# Reshaping a nanobody's interface with an AAA family ATPase

The target was an AAA family ATPase from Fusobacteriaceae, possibly a single domain of the full protein. Its binding site combined helices, strands and loops, mixing hydrophobic side chains with charged ones. The binder was a nanobody (VHH).

Target sequence: MKIIFIAGIHGVGKTTFCKKYELKNVYTASELIKNYKIIDGKLTKNIFENQDILIEAISQIKEEKIYLDGHLCLLDFSGKIKELPLELYKKLNILEIILLISTPFKIQERLNKRDKTIYNVELLKKFQEKEIERAKYIAQELNIKLTILEN

Starting nanobody: QVQLQESGGGLVMTGGSLRLSCAVSGRTSGIIAVAWFRQAPGKEREFVSGMMILEETDYSADSVKDRFTISRDKTKNTVYLQMNSLKPEDTAVYYCAARLDLGGAGRLRSGRYLYWGQGTQVTVSS

Residues are numbered sequentially along each chain, not by an antibody scheme. Every structure and outcome here came from computation, and none from measurement.

In the starting model, the binder's CDR2 loop set L54 against target H10, L75, L111, Y119 and F127, while binder E56 formed a salt bridge with target R114. Binder A33, A35 and M52 gathered around target F77. In CDR1, binder G30 hydrogen-bonded to target I118, backbone to backbone, and in CDR3, binder R99 bonded to the backbone of target F77. Each trial altered the running best, initially this design, and was judged against it.

## 1. S29->D

The swap S29->D in CDR1 was predicted to be strongly deleterious. Serine had only grazed target T117 and I118, and with aspartate the binder could not be placed reliably. A new charge beside a hydrophobic side chain may be costly, but so faint a contact explains little.

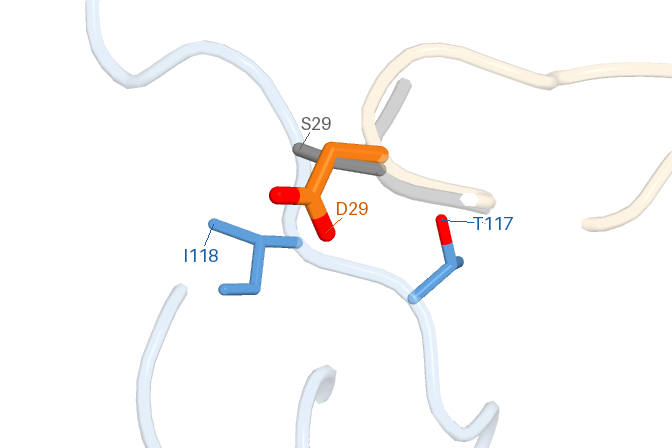
S29->D is overlaid on the earlier pose, with the old side chain gray, the new one orange, and target T117 and I118 blue. In every panel, a dashed line is a polar contact in that particular model; the text counts only contacts that most of the models share.

## 2. S29->I

S29->I also had a large negative predicted effect. Isoleucine might have built on serine's light contact with target T117 and I118, yet no dependable complex emerged. Since charged and hydrophobic replacements both fared badly, the loop may need serine's small size or backbone preferences.

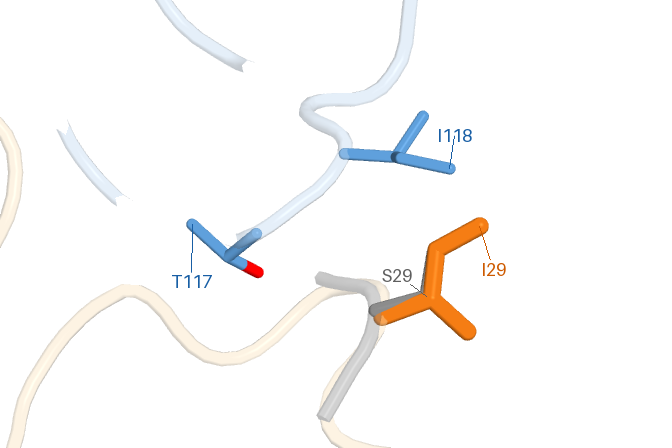
S29->I is superimposed on the earlier pose beside target T117 and I118.

## 3. L54->F

In CDR2, L54->F was predicted to be deleterious. Leucine had nestled among target H10, L75, L111, Y119 and F127, with its backbone hydrogen-bonded to target R114 and Y119. The variant's placement was uncertain. Phenylalanine is also hydrophobic, but its broad, rigid ring may have fitted this pocket less well.

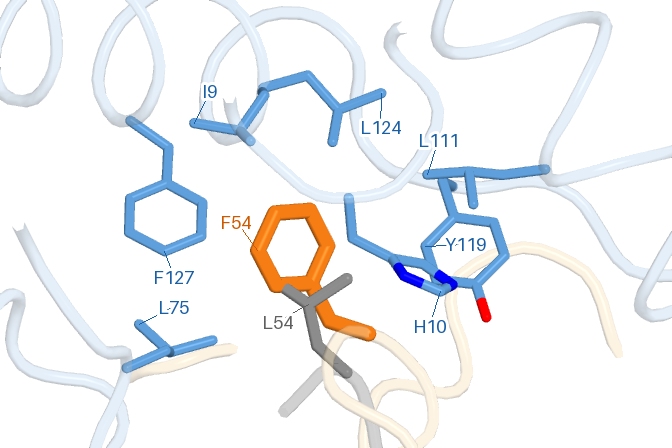
L54->F is shown among target residues including H10, L75, L111, Y119 and F127.

## 4. L54->M

For L54->M, the predicted effect was strongly negative. Leucine's packing in the pocket gave way to a model too uncertain to interpret. Methionine is hydrophobic, flexible and similar in volume, so the contacts offer no clear reason why it fared so poorly in this design.

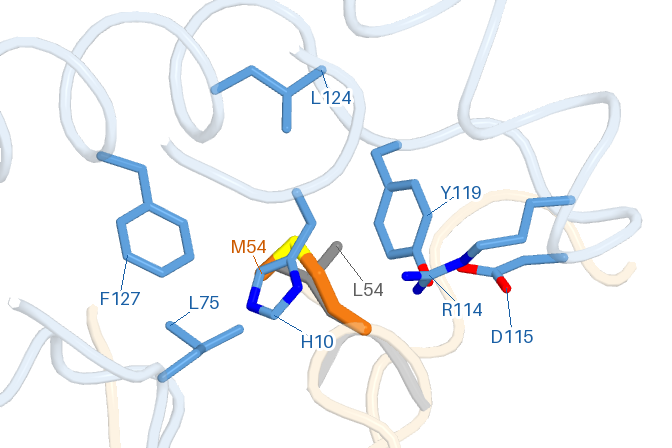
L54->M is laid over the earlier pose near target H10, L75, R114, Y119 and F127.

## 5. G103->F + G111->S

Together, the CDR3 swaps G103->F + G111->S were predicted to be highly deleterious. Binder G103 had brushed target N120, binder G111 had made no lasting contact, and the variant lacked a credible binding position. Glycine permits backbone turns that other residues resist, so either swap could have distorted the loop.

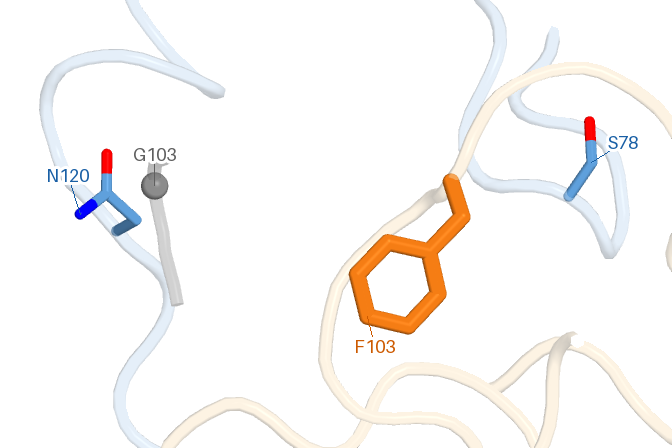
G103->F is overlaid on the earlier pose with target S78 and N120.

## 6. A33->R + L54->A

The predicted effect of A33->R + L54->A was large and negative. Binder A33 in CDR1 had rested against target F77, and binder L54 had occupied the pocket; afterward, neither contact could be assessed reliably. Arginine may have crowded the aromatic ring, and alanine may have left a cavity, but the trial could not separate these possibilities.

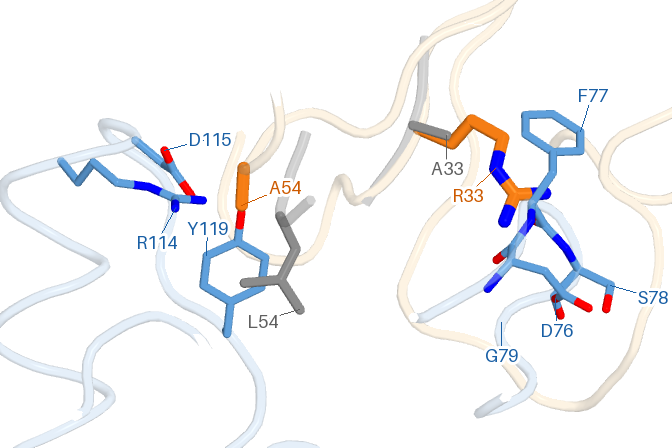
A33->R + L54->A is set on the earlier pose near target D76, F77, R114 and Y119.

## 7. E56->R

E56->R, a charge reversal in CDR2, was predicted to be strongly deleterious. Glutamate had lain against target R114 and formed a salt bridge with it, whereas the variant gave no trustworthy arrangement. The likely cost was exchanging attraction for repulsion, even though the swap also removed a like-charge pairing with target D115.

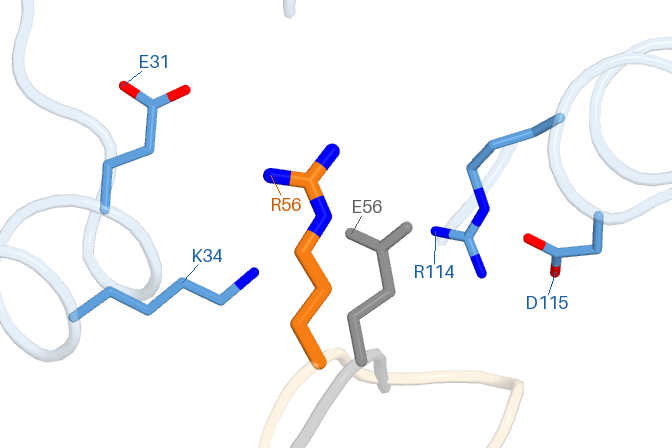
E56->R is superimposed on the earlier pose with target E31, K34, R114 and D115.

## 8. L54->E

With L54->E, the predicted effect was sharply negative. Leucine had been surrounded by largely nonpolar target side chains, and the glutamate variant could not be positioned with confidence. Burying a carboxylate means stripping away its water, a cost this pocket probably could not repay.

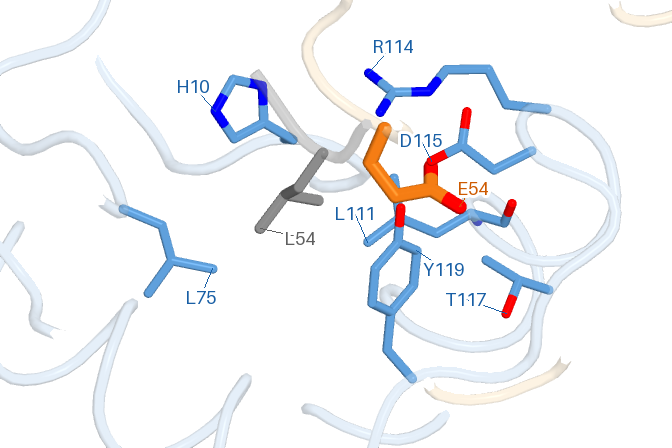
L54->E is overlaid on the earlier pose among target H10, L75, L111, R114 and Y119.

## 9. L102->H + S110->Y

The CDR3 pair L102->H + S110->Y was predicted to be highly deleterious, leaving the starting design as the running best. Binder L102 had only skimmed target N120, and binder S110 had no consistent partner. The variant's binding geometry was unresolved, and these sparse contacts show neither why nor which swap was responsible.

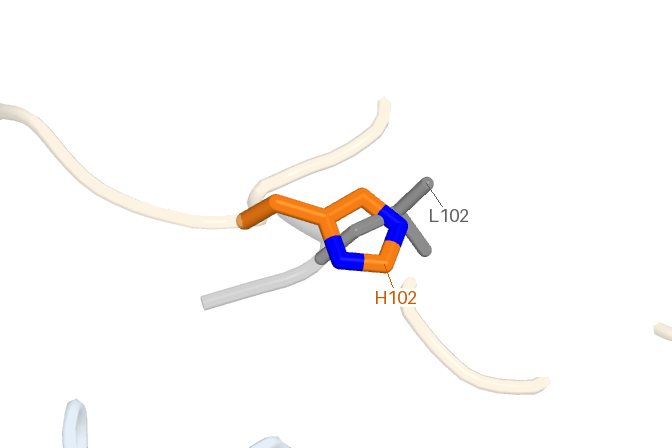
L102->H is laid over the earlier pose, with no target residue near enough to draw.

## 10. E55->Q

E55->Q in CDR2 was predicted to be strongly beneficial, and the variant became the running best. Like glutamate, glutamine lay against target H10, L74 and L75 and hydrogen-bonded to the backbone of L75. Its own backbone now also bonded to target H10.

The whole binder shifted as well. Binder F37 met target F77, binder K74 met target R114, and binder D101 gained a hydrogen bond to target N120, while binder L54 lost touch with target L75. Glutamate had formed no salt bridge here, so a neutral amide of similar shape plausibly kept the hydrogen bonding without the cost of holding a charge against leucines.

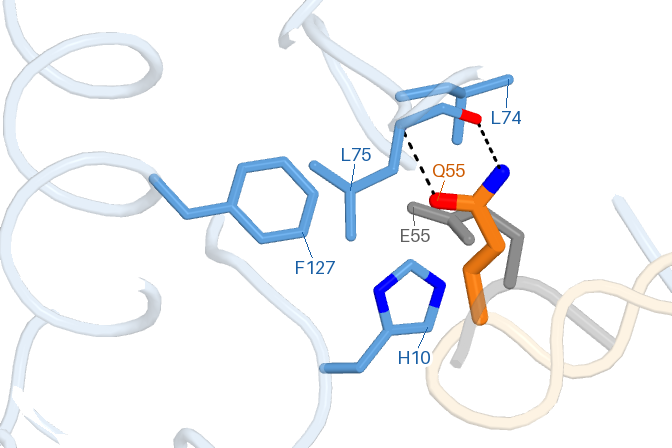
E55->Q is shown with target H10, L74, L75 and F127.

## 11. M52->V + L54->T

Made on the design carrying Q55, M52->V + L54->T had a large negative predicted effect. Binder M52 had stretched across target L75, D76 and F77, and binder L54 had still filled the pocket. No reliable complex was obtained after the swaps. Both new side chains are shorter and branch close to the backbone, so either may have lacked the necessary reach.

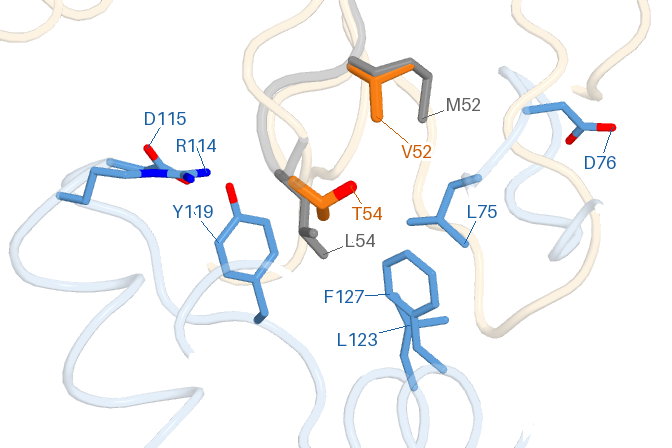
M52->V + L54->T is set on the earlier pose near target L75, D76, Y119 and F127.

## 12. G104->F

G104->F in CDR3 was predicted to be severely deleterious. The glycine had made no persistent target contact, and phenylalanine left the binder's position in doubt. Lost contacts cannot explain this, although the loop may have needed glycine's flexibility or lacked room for a ring.

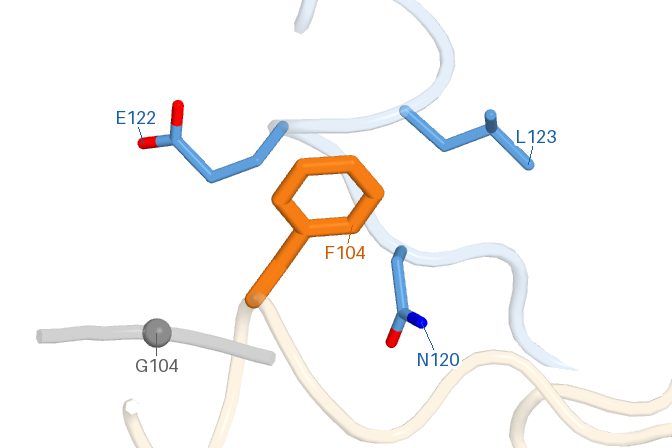
G104->F appears beside target N120, E122 and L123.

## 13. T57->S + D101->W

For T57->S + D101->W, the predicted effect was positive, and both swaps entered the running best. Binder position 57 in CDR2 had no stable contact before or after. In CDR3, binder D101 had hydrogen-bonded to target N120 and touched L123, whereas tryptophan spread across target N120, E122, L123 and K126.

Elsewhere, binder K74 reached target K116, and binder R112 settled against target K80 despite their like charges. The backbone of binder T28 lost its hydrogen bond to target T117. A broad ring can cover both a leucine and the carbon stems of charged side chains, which makes tryptophan an appealing explanation, but neither swap was tested alone.

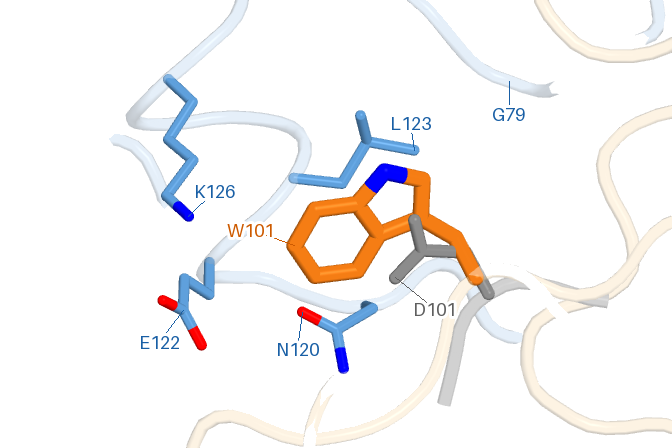
D101->W is shown with target G79, N120, E122, L123 and K126.

## 14. S110->R

S110->R in CDR3 was predicted to be roughly neutral and was not kept. Serine by now lay just within reach of target E122, and arginine made equally marginal contact. No salt bridge appeared, a reminder that neighboring opposite charges do not necessarily pair.

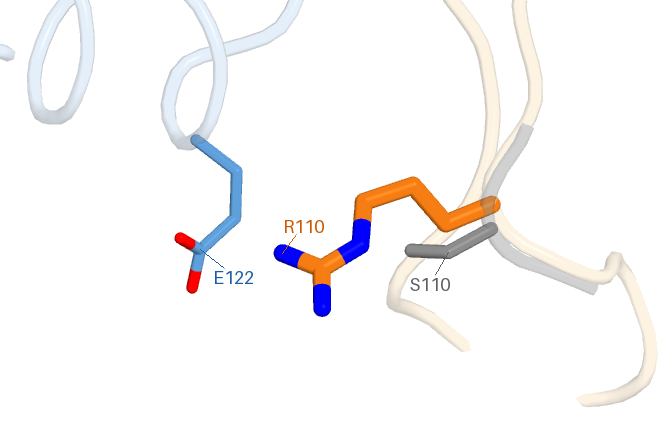
S110->R appears next to target E122.

## 15. S110->P

At the same position, S110->P had a strongly negative predicted effect. Serine's glancing contact with target E122 was little to lose, yet the variant could not be placed convincingly. Because arginine had been tolerated, the likelier problem was the backbone, which proline restricts and deprives of an amide hydrogen.

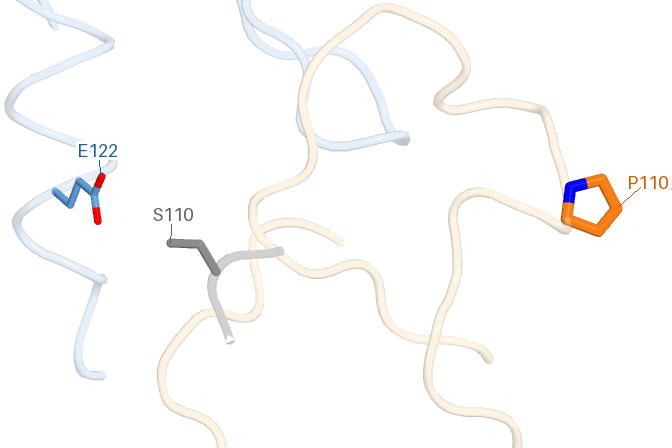
S110->P is overlaid on the earlier pose beside target E122.

## 16. L54->M

L54->M, now made alongside Q55, S57 and W101, was predicted to be beneficial and joined the running best. Methionine kept leucine's packing against target H10, L111, Y119 and F127, along with the hydrogen bonds from its backbone to target R114 and Y119. The backbone of binder I53 lost a bond to target R114.

These contacts do not explain the gain. The same swap had been predicted to be strongly deleterious in trial 4, so its value depended on the rest of the binder. Perhaps the shift that accompanied Q55 presented the pocket at an angle better suited to a flexible, unbranched chain.

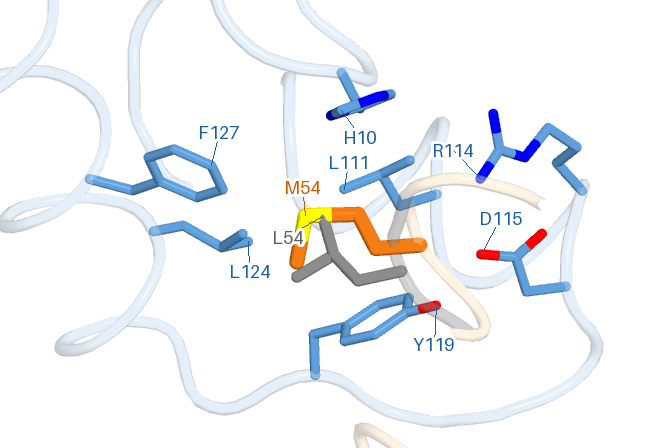
L54->M is shown among target H10, L111, R114, Y119 and F127.

## 17. I31->P

The predicted effect of I31->P in CDR1 was strongly negative, and the swap was discarded. Isoleucine had made only slight contact with target T117, I118 and Y119, and the variant had no well-defined placement. Proline may have bent the segment that holds binder G30 against target I118 and binder I32 against target L75 and Y119.

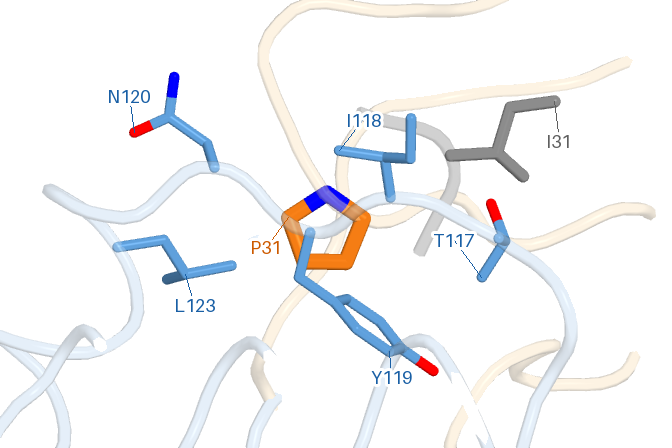
I31->P is superimposed on the earlier pose near target T117, I118 and Y119.

## The final design

The overall best came from trial 16 and carried L54->M + E55->Q + T57->S + D101->W. Relative to the start, their combined predicted effect was strongly positive, and the interface was modelled with confidence.

Final nanobody: QVQLQESGGGLVMTGGSLRLSCAVSGRTSGIIAVAWFRQAPGKEREFVSGMMIMQESDYSADSVKDRFTISRDKTKNTVYLQMNSLKPEDTAVYYCAARLWLGGAGRLRSGRYLYWGQGTQVTVSS

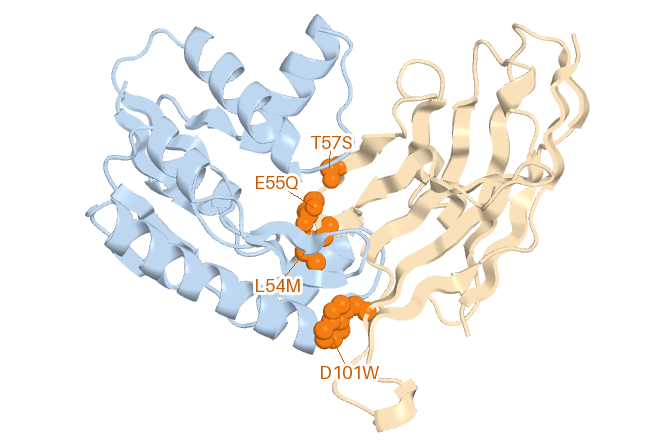
The whole final complex shows the target in pale blue, the binder in pale orange, and the side chains that differ from the start as orange spheres.

## What this target wants from a binder

The predictions favored an interface centered on CDR2. Binder position 54 called for a medium-sized hydrophobic side chain against target H10, L111, Y119 and F127, with leucine preferred in the starting design and methionine in the later one. Neutral glutamine was favored over glutamate at binder position 55, and glutamate over arginine at 56, facing target R114.

Around this center, binder A33, A35, F37, M52 and L114 enclosed target F77 with nonpolar side chains, while binder G30, R72, K74 and R99 hydrogen-bonded to the target's backbone. These roles rested on the model, since none of these positions was varied alone. A broad aromatic residue at binder position 101 appeared to suit the target surface from N120 to K126, though it was only tried together with S57.

The predictions argued against a negative charge or a phenyl ring at binder position 54, aspartate or isoleucine at 29, proline at 31 or 110, and a bulky replacement for G104. They favored caution even at loop positions that hardly met the target, and giving a chemically reasonable swap another try once its surroundings had changed.